# Shaping a minibinder against ribosomal protein uL14

The starting design is a 63-residue helical minibinder that lays its first and third helices across the strands and neighboring loops of eukaryotic uL14, a protein of the large ribosomal subunit. All structures and binding outcomes here are computed predictions, not measurements.

Target sequence: MAQKGKGVINGTKFRTTLGLPVGANINCADNSGAKSLCIVAVTRVRGRLNRLPSSGPGSMVLVTVKKGKPELKKKITIAIIIRQKKSWRRKDGNFVLFEDNAAVIANPKGDLKGSSIAGPVAKECADLWPKIAAIANSIL

Starting binder: DEKKEILEMVLAFLKRVVEEDRPELKEEYDEAKEMYENGEDFDKIEEKLKEIIKKYLELKEQQ

In silico complex, binder last:
């Protein structure tokens, strides 16, 4: 389908709604030892900072571990968002949402700390991160 | 290494926060950046950065 230039339609710039601001608590869906995470910073912030910087499916974020192994709780680490509760519009016009907000632990290069992912992974995340796609049991 | 890259990413985020949103955090940011440039212990720098982020979130909640 051809997308025209300017206009009110989202077809020329399809974006996921960024539903996970700095400070949000999210689940950790991998088997890394982390259970709950807090977003402390986002990468590649664009636009005005007079609103809380936010992230969405496929975003690489900086987190702290709120619940999990004690050695993980002291460190700021990288996570990649795989699920978001706040709905967003896809190119086909459908709206999608997941039952929870979730992420997996990674390093700056996108290598995953865990070896398995619990629950589905948003297609937008899997498309950006082949290593996540490779171990995802379900991509929606 | 990974830890160094992560600290640089946090510093870059906080630099934008100080420049564009919360200049009152500049002194604390400058302190953390100097600690990093002087090669201080990464765990110490990380704790300082977490303190700055906590203060940033508290300030944003007051809005």
């Amino acid at each position: 389908m051809a997308q025209k230039g300017k206009g009110v339609i989202n077809g020329t710039k399809f974006r996921t709604t960024l539903g996970l601001p700095v400070g949000a608590n999210i689940n950790c869906a991998d088997n890394s030892g982390a259970k709950s995470l807090c977003i402390v910073a986002v990468t590649r912030v664009r636009g005005r900072l007079n609103r809380l910087p936010s992230s969405g499916p496929g975003s690489m974020v900086l987190v702290t571990v709120k619940k999990g192994k004690p050695e993980l709780k002291k460190k700021i680490t990288i996570a990649i968002i795989i699920r978001q509760k706040k709905s967003w519009r896809r190119k086909d016009g459908n709206f999608v949402l997941f039952e929870d907000n979730a992420a997996v632990i990674a390093n700056p290069k996108g290598d995953l700390k865990g070896s398995s992912i619990a629950g589905p992974v948003a297609k937008e995340c899997a498309d950006l991160w082949p290593k996540i796609a490779a171990i995802a049991n379900s991509i929606l | 290494d990974e830890k160094k890259e992560i600290l640089e990413m946090v510093l870059a985020f906080l630099k934008r926060v100080v420049e564009e949103d919360r200049p009152e955090l500049k002194e604390e940011y400058d302190e953390a950046k100097e600690m990093y440039e002087n090669g201080e212990d990464f765990d110490k720098i990380e704790e300082k950065l977490k303190e700055i982020i906590k203060k940033y979130l508290e300030l944003k909640e007051q809005q």

On the binder's first helix, I6, M9 and V10 cover a hydrophobic patch formed by target L62, I76 and I78, while F13 lies against target A41, V45 and P53. On the third helix, E46 and K50 hydrogen bond to the target backbone at I76 and K74, and L57 rests against target V22 and G23. Every edit is to the binder, and each design is compared with the running best, initially this one.

## Y56A

Y56, on the third helix, only grazes target L52 and P53. Does cutting it to alanine help or hurt predicted binding? It hurts.

Alanine makes no lasting contact and the binder shifts. F13 leaves target V45 and P53, and R16 loses its hydrogen bond to the target's V45 backbone. The tyrosine may help position the binder despite touching so little.

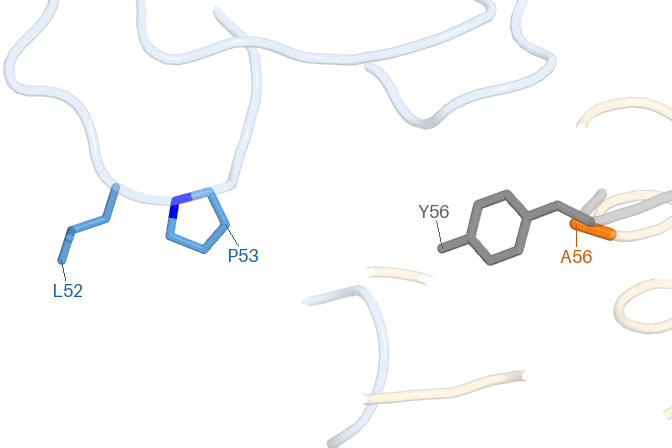
Y56A beside target L52 and P53, with the old side chain gray, the new one orange and target residues blue. In every panel, a dashed line is a polar contact in that particular model; some don't hold up in repeat predictions, and the text doesn't count them.

## V10A and E46N

V10 touches target L62 and I76, while E46 lies along target K75 and I76. What happens to predicted affinity when they become alanine and asparagine? It falls.

A10 only brushes target L62. N46 hydrogen bonds to the target backbone at K74 and I76, but carries no charge to complement these lysines. Either loss could be responsible.

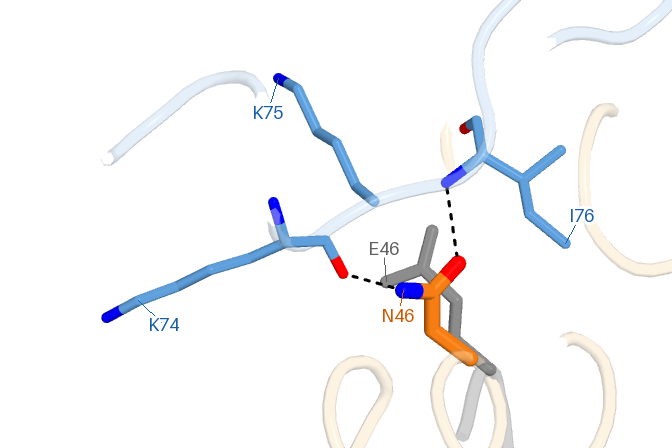
E46N beside target K74, K75 and I76.

## F13H

F13 sits against target A41, V45 and P53. If we make it histidine, do we lose predicted affinity? Yes, affinity falls.

H13 keeps target A41 and hydrogen bonds to the target's V40 backbone, but gives up the other two partners. A polar ring is probably a poor substitute on this hydrophobic surface, even with a new hydrogen bond.

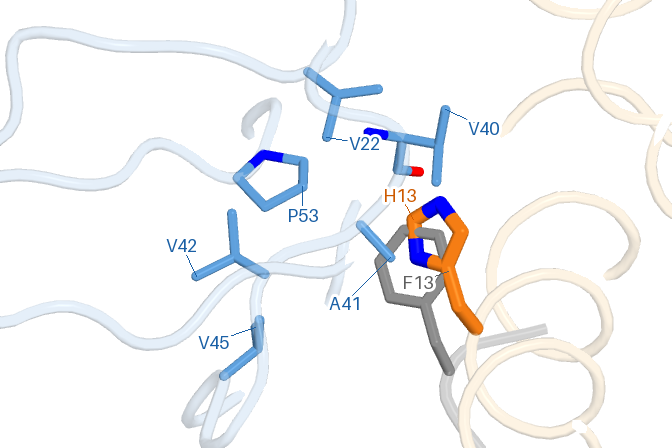
F13H among target V40, A41, V45 and P53.

## K60R

K60, near the end of the third helix, leans on target L52. Is arginine a predicted upgrade over the running best? No, it's a sideways move, and K60 stays.

R60 touches target R51 as well as L52. Both side chains are long and positive, so they probably do much the same job.

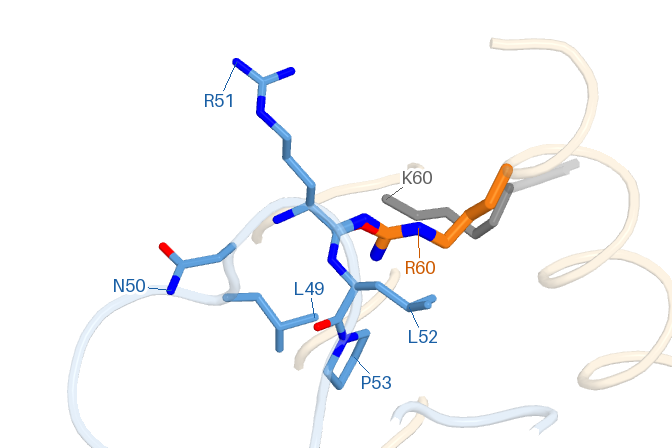
K60R near target R51 and L52.

## L57F

L57 rests against target V22 and G23. What does phenylalanine here do to predicted affinity? It lowers it sharply.

The ring keeps both partners and reaches target V40, while binder E20 loses target L49 and binder K3 comes near the like-charged target K75. The local contacts do not explain so large a drop; the bulk may sit awkwardly in this version of the interface.

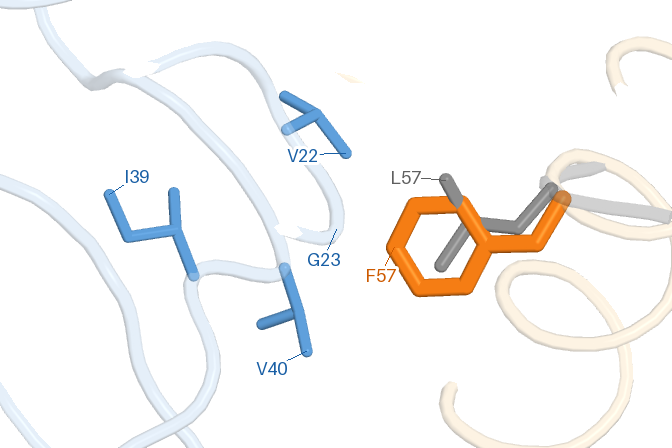
L57F against target V22, G23 and V40.

## I6K and Y56L

I6 covers target I76 and I78, and Y56 skims target L52 and P53. Would lysine at 6 and leucine at 56 be expected to mature affinity? No, they erode it severely.

K6 touches target L62 and hydrogen bonds to the target's I76 backbone, while L56 finds no regular partner. The binder shifts, and M9 loses target I78. A charge on the hydrophobic patch is a plausible cause, but removing Y56 was already costly alone.

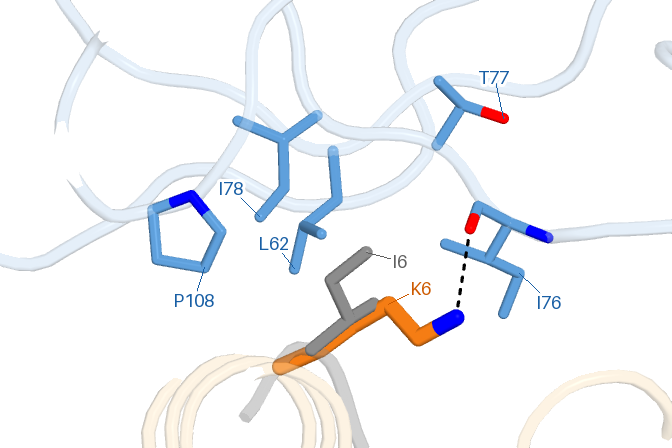
I6K near target L62, I76 and I78.

## E46K and K60R

E46 lies along target K75 and I76, and K60 meets target L52. Does lysine at 46 with arginine at 60 help or hurt predicted binding? It hurts badly.

The binder has no reliable placement, so new contacts cannot be read. Since K60R alone changed little, suspicion falls on E46K, which brings a positive charge to the target's lysines.

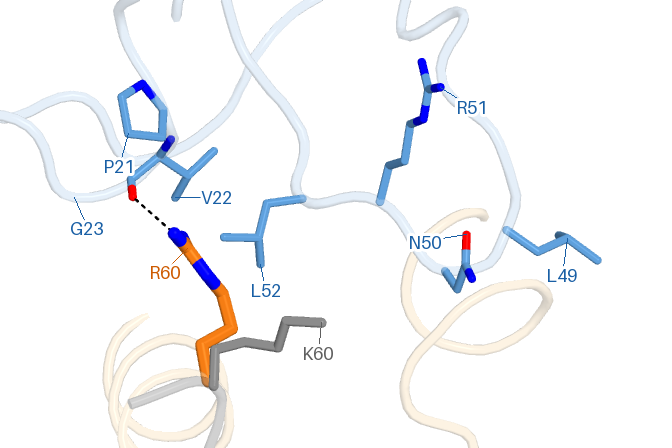
K60R with target L49, N50, R51 and L52.

## F13I

F13 spans target A41, V45 and P53. What happens to predicted affinity when isoleucine replaces it? It falls steeply.

I13 touches target A41 and L62, the binder shifts, and its E20 and D21 lose target L49. Being hydrophobic is apparently not enough: the size and flat shape of phenylalanine seem to matter too.

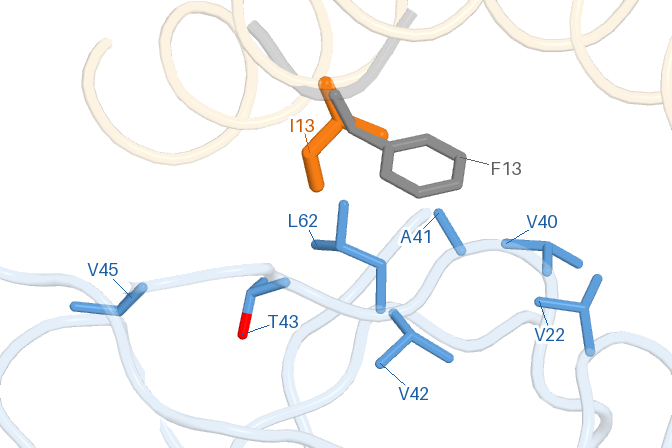
F13I near target A41, V45 and L62.

## D1S

D1, at the binder's tip, has no regular contact with the target. If we make it serine, do we lose predicted affinity? No, we gain it, and D1S enters the running best.

S1 has no regular partner either, so contacts do not explain the gain. Serine often caps the start of a helix, but so does aspartate.

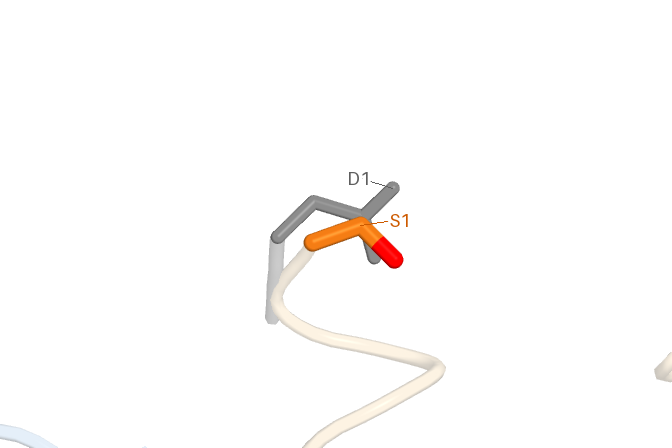
D1S, with no target residue close enough to be drawn.

## E20Y and K60R

E20 touches target L49 and K60 touches target L52. Are tyrosine at 20 and arginine at 60 a predicted upgrade? No, this is a sideways move, and neither is kept.

Each new residue retains its predecessor's partner, while binder F13 gains target V22 and binder D21 loses target L49. These outer positions appear tolerant.

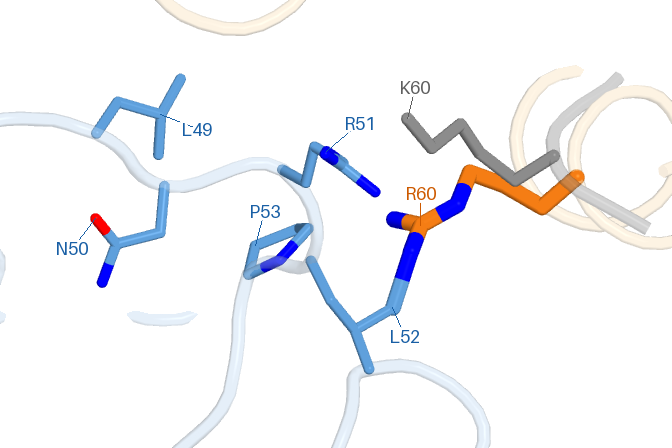
K60R beside target R51 and L52.

## F13H and L57F

In the running best, F13 contacts target A41, V42, V45 and P53, and L57 contacts target V22 and G23. What do histidine at 13 and phenylalanine at 57 do to predicted affinity? They lower it.

H13 retains only target A41, while F57 adds target V40. Each edit was unfavorable alone in the starting design, and the extra ring contact does not seem to repay what position 13 gives up.

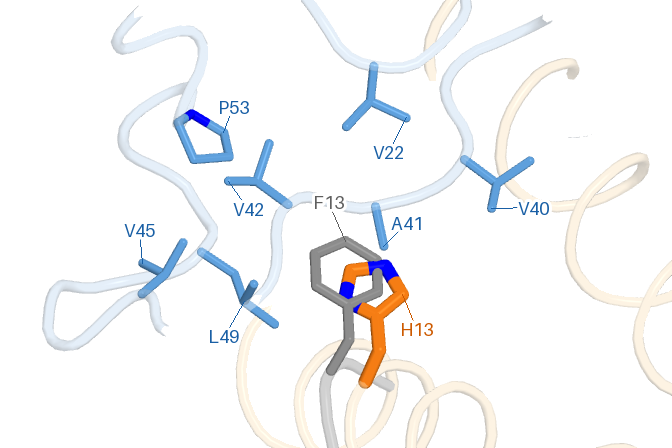
F13H near target A41, V42, V45 and P53.

## F13H on the D1S design

Now only F13 changes, at its site over target A41, V42, V45 and P53. Would histidine be expected to mature affinity here? No, it erodes it severely.

H13 again holds only target A41. The binder shifts, with R16 leaving target V45 and E20 leaving target L49. This suggests that phenylalanine helps seat this whole stretch of the first helix.

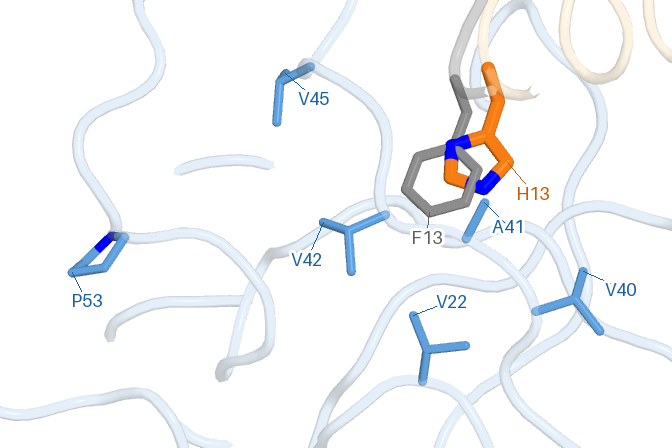
F13H alongside target V40, A41, V42 and V45.

## E5Q and L57S

E5 touches target P108, and L57 covers target V22 and G23. Do glutamine at 5 and serine at 57 help or hurt predicted binding? They hurt.

Q5 keeps its contact, but S57 merely grazes target V22. Lost hydrophobic cover at 57 is the likelier cause, though neither edit is tested alone.

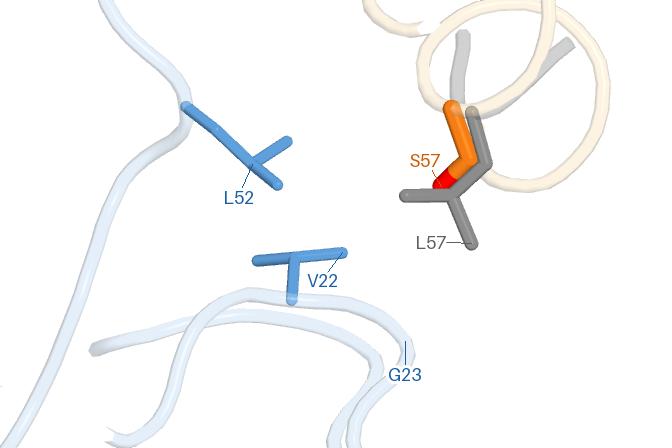
L57S near target V22 and G23.

## K50Y and K54E

K50 hydrogen bonds to the target's K74 backbone and touches target I76, while K54 has no lasting partner. What happens to predicted affinity with tyrosine at 50 and glutamate at 54? It rises, and both edits join the running best.

Y50 lies against target T64, K74 and I76, and E54 forms a salt bridge with target K66. Binder I6 gains target T77 and P108, though F13 loses target V42, V45 and P53. Replacing two lysines with a broad ring and an acid plausibly suits this lysine-rich surface, but the credit cannot be divided.

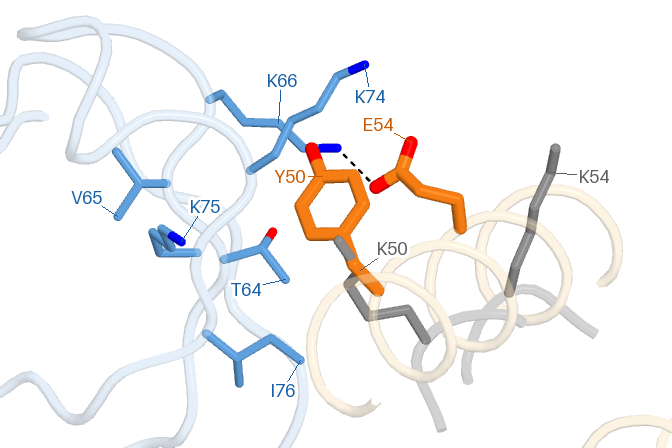
K50Y and K54E with target T64, K66, K74 and I76.

## E2D and E46N

E2 hydrogen bonds to target N107. E46 now has a salt bridge with target K75 as well as its hydrogen bond to the target's I76 backbone. If we make them aspartate and asparagine, do we lose predicted affinity? Yes, a great deal.

Both hydrogen bonds survive, but the salt bridge goes and binder I6 loses target I76 and T77. This again points to the charge at 46, although the shorter D2 may contribute.

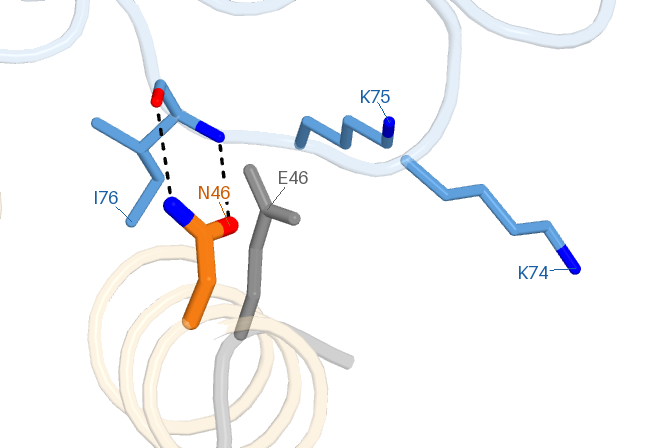
E46N next to target K74, K75 and I76.

## V10A and E20D

V10 touches target L62 and I76, while E20 currently has no regular partner. Are alanine at 10 and aspartate at 20 a predicted upgrade? No, the move is sideways, and the running best stands.

A10 still reaches target I76, and D20 stays clear of the target. A small residue seems acceptable at 10, hinting that E46N drove the earlier loss when paired with V10A.

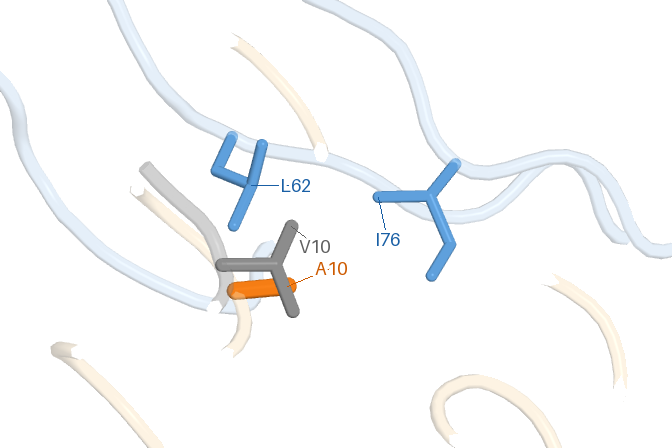
V10A beside target L62 and I76.

## V10A and L57F

V10 contacts target L62 and I76, and L57 now only brushes target V22, G23 and C38. What do alanine at 10 and phenylalanine at 57 do to predicted affinity? They raise it, and both are carried forward.

A10 keeps target I76, and F57 settles against target V22, G23 and V40. Binder M9 gains target L49 and L62, and R16 hydrogen bonds to the target's N50 backbone.

F57 touched the same residues when it fared badly, so context appears decisive. The smaller A10, or the edits already adopted, may let the helices settle in a way that accommodates the ring.

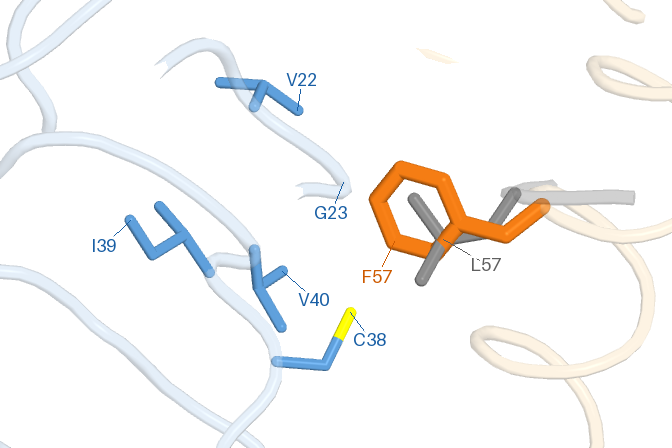
L57F with target V22, G23, C38 and V40.

## A10W and E46I

A10 touches target I76, and E46 engages target K75 and the I76 backbone. Would tryptophan at 10 and isoleucine at 46 be expected to mature affinity? No, they erode it severely, and neither is kept.

No dependable bound arrangement emerges. Tryptophan may crowd a site where alanine suffices, and isoleucine can make neither the salt bridge nor the side-chain hydrogen bond. Either could be enough.

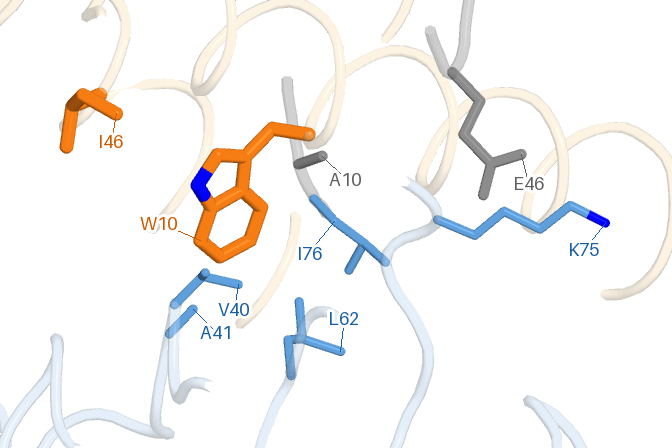
A10W and E46I with target L62, K75 and I76.

## The resulting design

The best design overall carries D1S, V10A, K50Y, K54E and L57F. It is predicted to bind far better than the start, and its interface is modelled with confidence.

Final binder: SEKKEILEMALAFLKRVVEEDRPELKEEYDEAKEMYENGEDFDKIEEKLYEIIEKYFELKEQQ

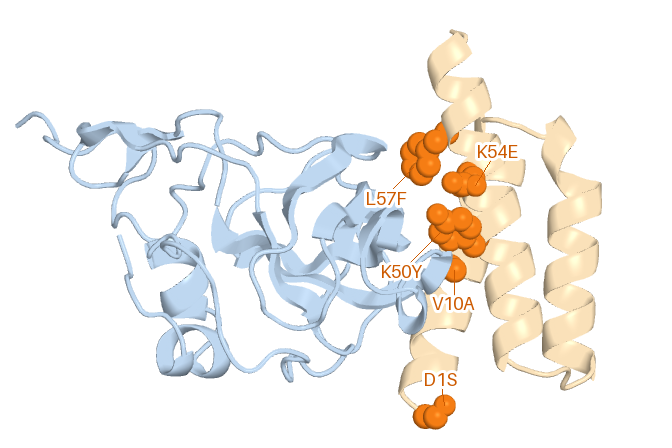
The final complex, with the target pale blue, the binder pale orange and side chains that differ from the start as orange spheres.

## What uL14 wants from a binder

The predictions favor hydrophobic cover over the target's strands. Binder I6 and M9 cover the patch around target L62, I76 and I78, with a small alanine or valine at 10. Position 13, beside target V40 and A41, prefers phenylalanine to histidine or isoleucine. Position 57 appears to need a hydrophobic side chain over target V22 and G23, with phenylalanine favored only in the design that also has A10, Y50 and E54.

Along the target's lysines, the predictions favor glutamate at 46 for K75 and the I76 backbone, and the combination of tyrosine at 50 beside K74 with glutamate at 54 for K66. Every design replacing E46 fares worse, though each also carries another edit.

Y56 is worth keeping despite its faint contact, serine at 1 is favored for no visible reason, and positions 20 and 60 tolerate the substitutions tried. On the evidence of paired edits, the predictions argue against lysine at 6, great bulk at 10, serine at 57, and loss of the negative charge at 46.